The target was a DUF1120 domain-containing protein from Pantoea: MKHPLLLTLVVTACLLTGTAARAECQIQLSEATIAYAPVTRGELLSCPGNSLTSSELRLCDTRHLDITVSCDRSTPITLAFNSAAKDSSHYRFGNGGQATLILHDVFIDNQPVTIDSAGQRGAEMAFTPGSTLRFWQNNAPALGRVLRGKVSITSWISSKETRVNEAQTWELNGAFVTGNPAN

The starting nanobody, numbered sequentially along its chain, was: DVQLVESGGGLVQPGGSLRLSCAASGRTYSVFGMGWFRQAPGKAREFVVAIDLFGKTKDAVSLEGRFTISRDNAKNTVYLQINSLRPEDTAVYYCASIGSPDREEFPLEELYVYWGQGTLVTVSS

Predicted structure:
Amino acid sequence: MKHPLLLTLVVTACLLTGTAARAECQIQLSEATIAYAPVTRGELLSCPGNSLTSSELRLCDTRHLDITVSCDRSTPITLAFNSAAKDSSHYRFGNGGQATLILHDVFIDNQPVTIDSAGQRGAEMAFTPGSTLRFWQNNAPALGRVLRGKVSITSWISSKETRVNEAQTWELNGAFVTGNPAN
Amino acid sequence: DVQLVESGGGLVQPGGSLRLSCAASGRTYSVFGMGWFRQAPGKAREFVVAIDLFGKTKDAVSLEGRFTISRDNAKNTVYLQINSLRPEDTAVYYCASIGSPDREEFPLEELYVYWGQGTLVTVSS
């Protein structure tokens, strides 16, 4: 007895999902906490560039961090600093102060790069609230696995806030972040 | 330490233009603003114009916009463009750096820490 064999060709559509492989990056800092020694108004006024007429008194020492960004593959590395903004250019430091963070001496895979922030380029660049730093080499986005740089931190406190009868604490909390190279 | 070197001074005729340069070197990450001052013979040094790290400026009110400052971050250099030169603009022009974050303080000479040696501008017919 002949059974007819009905061969049905089942074409399964295999969706080839091309996953864009994303670089994973980690950030390391030479210090997680930068502490200043206690200071008086008189000590601040002795620092170069401060005076009795200053509205903002600079902390005498600029503080420094080494920063390293290590990625698992070559990517256009980015950096930003997230902290409470004082204005479009400065971060809050304590109650009435401010801080500026400047990235400098930047190398990607041991090659010097220039820093771009909002279309301005230089060998040194401030982090600003809401902005992302990008890196350039030979008039093109720099690609690499390892970024090394230095961050110099300068802080100011309001001159009015230095006229106190008891110790006051100023604090800045923030995080360095690296962007997503997929977009 | 920051070193500032001015250049571009010289003899010019009235109505001419001149561009001065100030190149910064050393620990330039400590420079938050750059300003120009001038000192005419026999007069006190006076504020001309300054620019902060973010490109925002403060001008001396009396100079009526003839003096324009700009910054080239790639070269760590600021420029002073002087237009419509007059004999009273004859002076030694000094570049200086300031650490104040407040542009309203830029006219205050005592807040400037590092100074160049100056460049002479002579306006004479």

All structures and outcomes described here were computed, and none was measured in an experiment.

## Variant 1: E110P

E110, in the binder's CDR3, hydrogen-bonded to target T53. The predicted verdict on E110P was strongly detrimental. Proline held no stable contact, probably because it lacks a polar side chain, and its ring may also have distorted the loop.

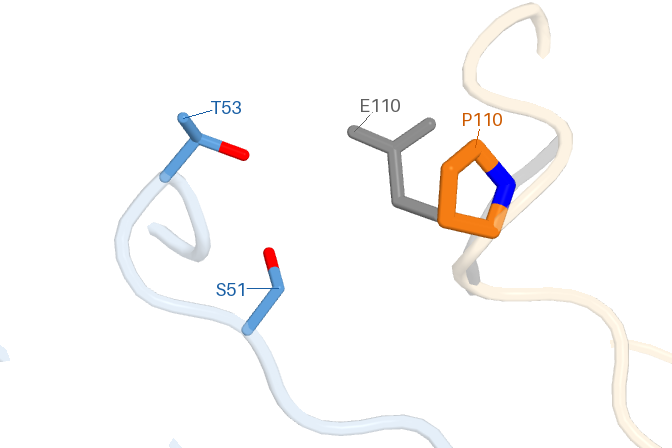
E110P near target S51 and T53, with the old side chain gray, the new one orange and target residues blue. Only one of the repeated predictions is pictured each time, with dashes for its possible hydrogen bonds; only those that persist from model to model count as bonds in the text.

## Variant 2: F32H+P101S

F32 in CDR1 lay against target T100, I102, T154 and W156, and P101 in CDR3 against target E56, Q98 and W156. With F32H+P101S, we saw tighter predicted binding, and this variant became the parent.

H32 hydrogen-bonded to target T100, S101 to target E56 and Q98, and the unedited S100 to target E56. Supplying partners for these polar groups probably helped, although neither edit was tested alone.

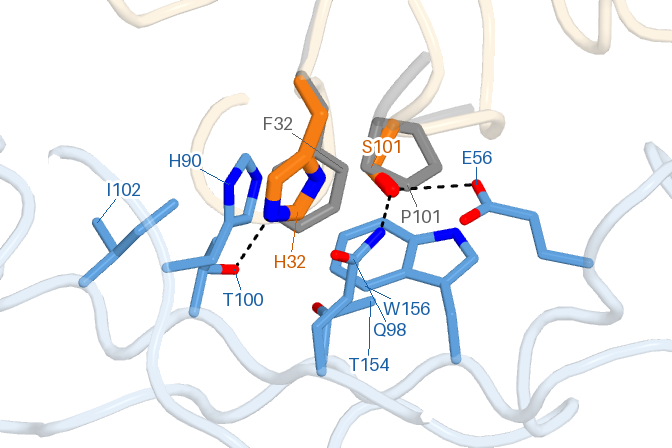
F32H+P101S among target E56, Q98, T100 and W156.

## Variant 3: D102N+E105D

Both CDR3 acids hydrogen-bonded to target S55, and E105 also sat near the negative charge of target E56. Computed affinity following D102N+E105D turned out higher, and both edits were carried forward.

The bonds to S55 survived, N102 added a backbone hydrogen bond with target E56, and binder L108 met target T53. Neutralizing one acid and shortening the other plausibly eased repulsion from E56.

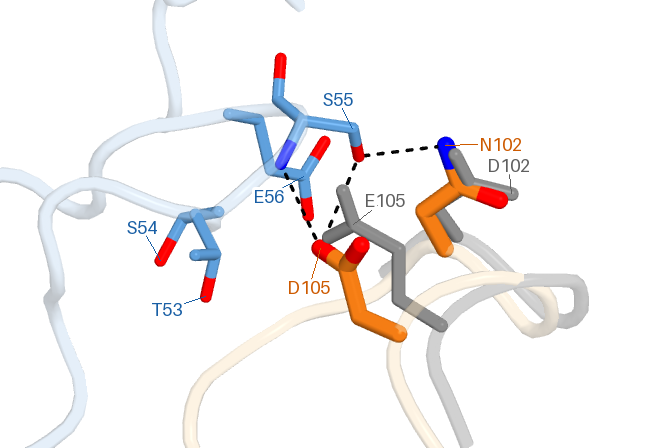
D102N+E105D beside target T53, S54, S55 and E56.

## Variant 4: T28H+H32D

In CDR1, T28 hydrogen-bonded to target E124, and H32 to target T100. Introduced into the parent, T28H+H32D produced a large loss in modelled binding. H28 found no lasting partner, D32 touched only target W156, and binder Y29 lost its backbone bond with E124. Either edit could have unseated the loop.

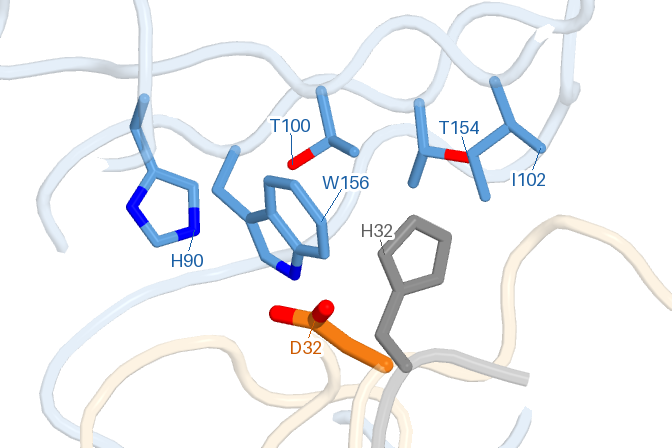
H32D with target T100, I102, T154 and W156.

## Variant 5: S100A+L111I

In CDR3, S100 hydrogen-bonded to target E56, while L111 rested on target loop residues N50, S51 and S54. S100A+L111I was predicted to weaken binding greatly. The binder could not be placed reliably, so no contacts showed whether the missing hydroxyl, the altered branching or their combination was responsible.

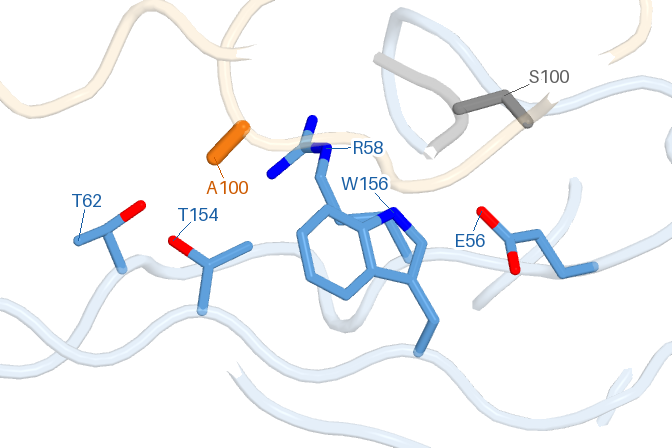
S100A laid onto the parent's pose, near target E56, R58 and W156.

## Variant 6: G99R+D105V

G99 in CDR3 made a backbone hydrogen bond with target W156, and D105 bonded to the side chain and backbone of target S55. The computed verdict on G99R+D105V was severely detrimental, and no dependable pose emerged. Valine cannot make aspartate's side-chain bonds, and arginine may have been repelled by target R58.

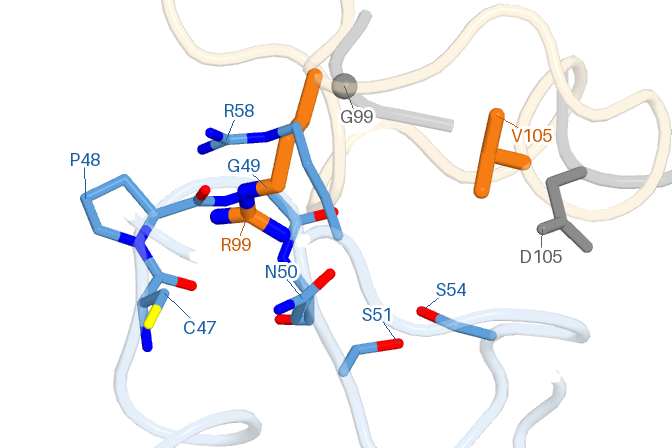
G99R+D105V laid onto the parent's pose, near target P48, N50, S54 and R58.

## Variant 7: Y29M+L111I

Y29 in CDR1 contacted target H64, H104, E124 and S152, and L111 lay on the target loop around S51. With Y29M+L111I, we saw much looser predicted binding.

M29 had no persistent contact, I111 only grazed target G49 and S54, and binder H32 lost its bond to target T100. The aromatic ring may have anchored CDR1 on the target's strands, though its role was not isolated.

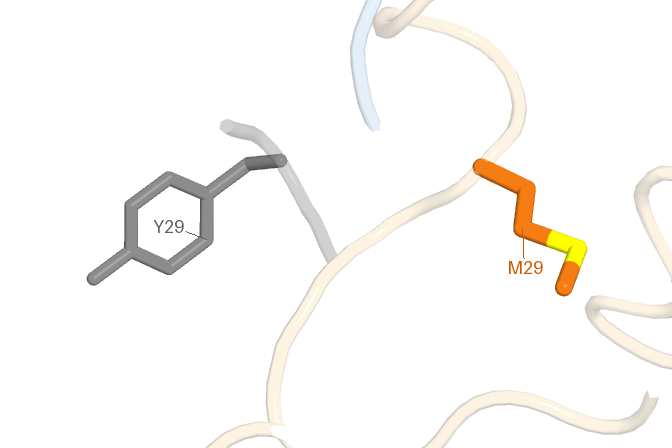
Y29M, with the parent laid onto the variant's pose.

## Variant 8: F54N+L108S

F54 in CDR2 covered target S89, H90, T100, A126 and T128, while L108 in CDR3 touched target T53. Predicted affinity following F54N+L108S turned out far lower. The binding geometry was uncertain, but two smaller, polar side chains presumably could not replace the lost hydrophobic packing.

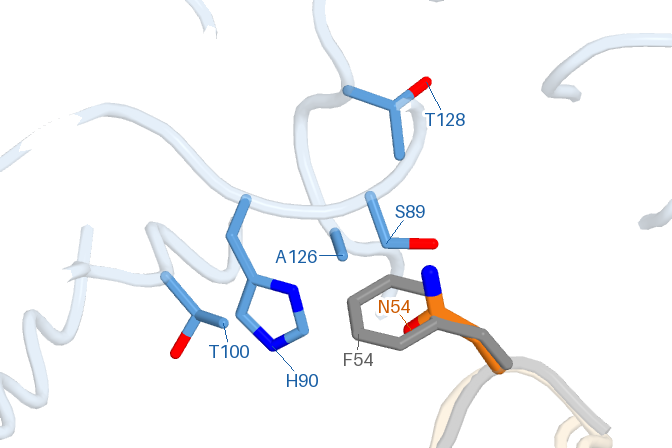
F54N laid onto the parent's pose, among target S89, H90, T100, A126 and T128.

## Variant 9: T28G+D105R

T28 and D105 hydrogen-bonded to target E124 and S55, respectively. In the parent, T28G+D105R produced a steep loss in expected binding and left the binder's placement unresolved. Glycine removed a hydroxyl, and arginine was perhaps too long for the position beside S55, but the two effects could not be separated.

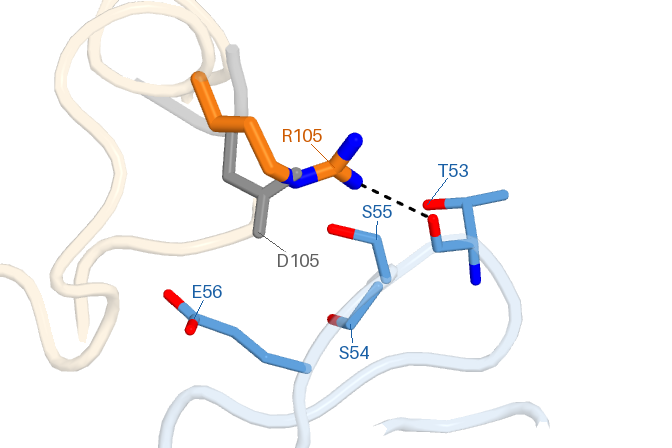
D105R beside target T53, S54, S55 and E56.

## Variant 10: L111V

This edit shortened the leucine lying against target N50, S51 and S54. L111V was predicted to leave binding about unchanged, and the parent was kept. Valine only brushed target G49, S51 and S54, suggesting that close packing here was dispensable.

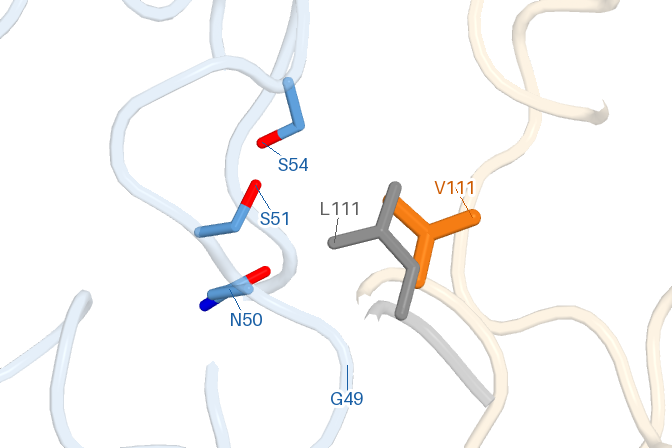
L111V beside target G49, N50, S51 and S54.

## Variant 11: H32R

H32 hydrogen-bonded to target T100 and lay against target I102, T154 and W156. The modelled verdict on H32R was strongly detrimental.

Arginine bonded to target H90 instead and gave up I102 and T154, while binder S100 lost its bond to target E56. This site appeared to suit a compact ring better than a long, charged chain.

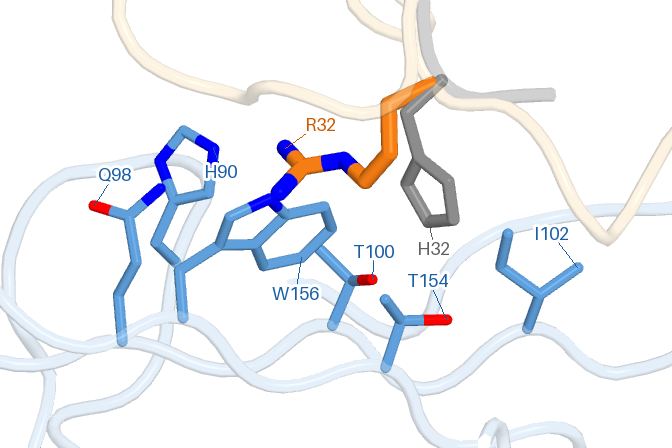
H32R among target H90, T100, I102, T154 and W156.

## Variant 12: L53F

L53 in CDR2 touched target I102. With L53F, we saw far looser computed binding. Phenylalanine additionally reached target M125 and A126, while binder H32 switched its hydrogen bond from target T100 to T154. The extra bulk may have shifted CDR1, but the contacts did not clearly explain so large a loss.

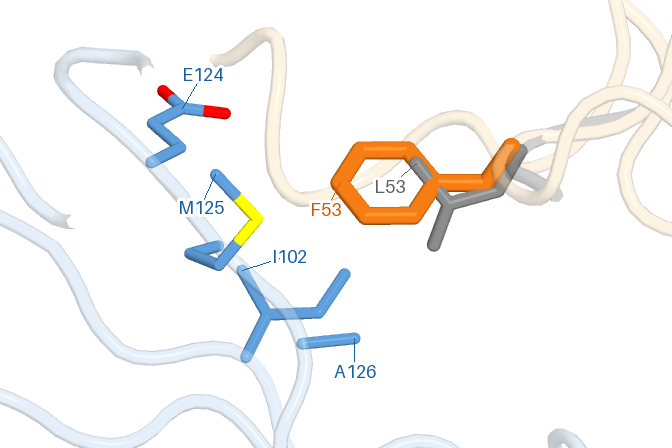
L53F with target I102, E124, M125 and A126.

## Variant 13: S101G

S101 hydrogen-bonded to target E56 and Q98 and leaned on target W156. Expected affinity following S101G turned out much lower. Glycine merely skimmed W156, and binder S100 and N102 also lost their bonds with E56. The serine probably organized this stretch of CDR3 as well as bonding directly.

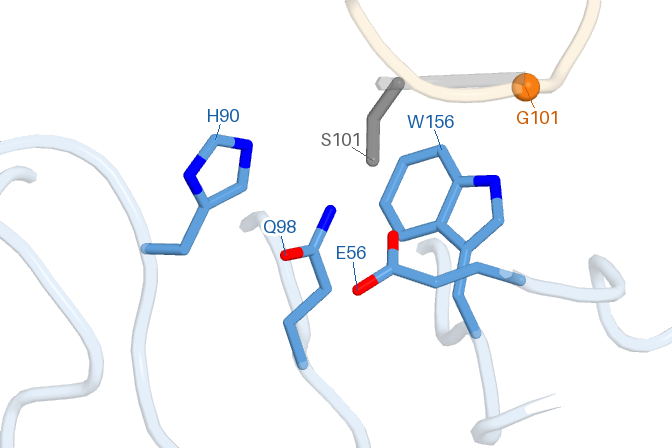
S101G with target E56, H90, Q98 and W156.

## Variant 14: L111E

An acid replaced the leucine contacting target N50, S51 and S54. Introduced into the parent, L111E produced a large loss in predicted binding, with no trustworthy pose. Since valine had been tolerated, the cost more likely came from adding charge than from losing leucine's packing.

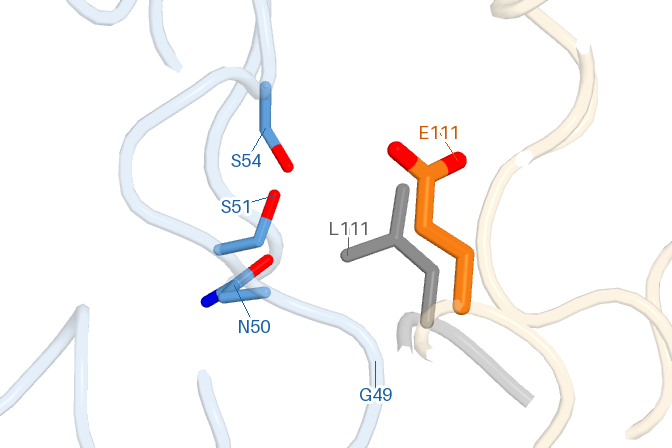
L111E near target G49, N50, S51 and S54.

## Variant 15: G99E

G99 engaged target W156 through a backbone hydrogen bond. G99E was predicted to strengthen binding, and this variant became the parent.

Glutamate kept that bond and formed a salt bridge with target R58, the likely source of the gain. Elsewhere, binder framework residue N73 bonded to the backbone of target R121, while binder N102 lost its backbone bond with target E56.

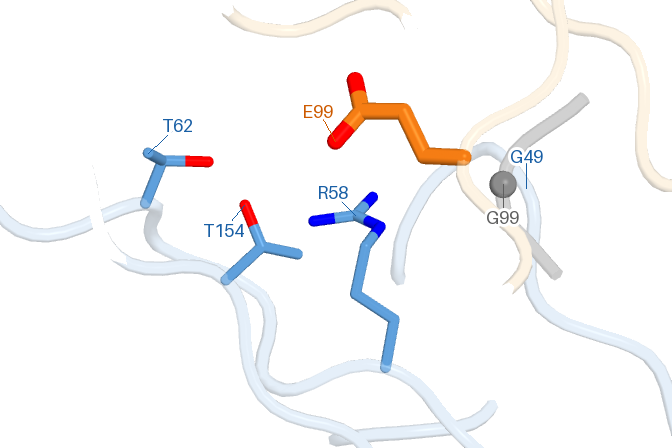
G99E with target G49, R58, T62 and T154.

## Variant 16: S100M+L111I

In the new parent, S100 still bonded to target E56, and L111 still met target N50, S51 and S54. The computed verdict on S100M+L111I was inconsequential, and neither edit was kept.

Methionine lay against target E56, L57 and W156, perhaps offsetting the lost hydrogen bond, while I111 made only light contact. Tolerance of isoleucine here cast suspicion on S100A and Y29M in the earlier pairs, although their parent lacked E99.

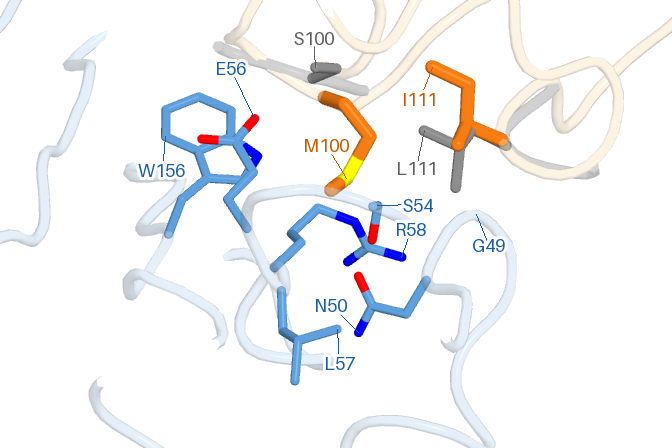
S100M+L111I with target G49, S54, E56, L57 and W156.

## Variant 17: S100M

Here only the serine bonded to target E56 was replaced. With S100M, we saw roughly steady predicted binding, and the parent stayed. Methionine contacted target N50 and E56, and binder N102 regained its backbone bond with E56. These contacts apparently compensated for the missing hydroxyl.

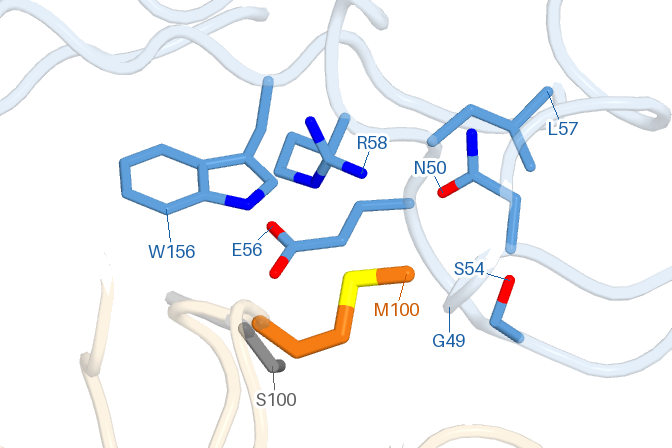
S100M with target N50, E56, L57 and W156.

## The final design and the target's preferences

The best design, predicted to bind far better than the start, carried F32H+G99E+P101S+D102N+E105D: DVQLVESGGGLVQPGGSLRLSCAASGRTYSVHGMGWFRQAPGKAREFVVAIDLFGKTKDAVSLEGRFTISRDNAKNTVYLQINSLRPEDTAVYYCASIESSNREDFPLEELYVYWGQGTLVTVSS

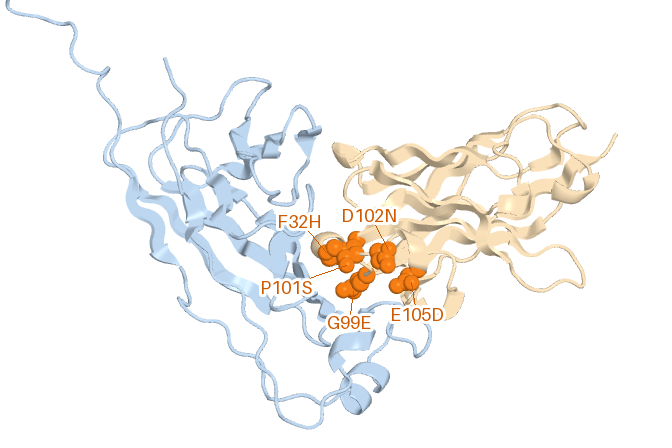
The final complex, with the target pale blue, the binder pale orange and the changed side chains as orange spheres.

The predictions favored rings against the target's strands and adjoining loops: binder Y29 on target H64 and H104, binder H32 on target T100 and W156, and binder F54 around target H90 and A126. Support for Y29 and F54 came only from paired edits.

In CDR3, they favored an acid at 99 facing target R58, serine at 101 bonding to target E56 and Q98, the N102 and D105 pair beside target S55, and glutamate at 110 reaching target T53. Binder position 100 accepted serine or methionine, and 111 accepted branched hydrophobic residues.

They argued against arginine at binder position 32, phenylalanine at 53, glycine at 101, proline at 110 and glutamate at 111. Paired edits also suggested caution about replacing T28 or L108, or introducing aspartate at 32, arginine at 99, alanine at 100, or valine or arginine at 105.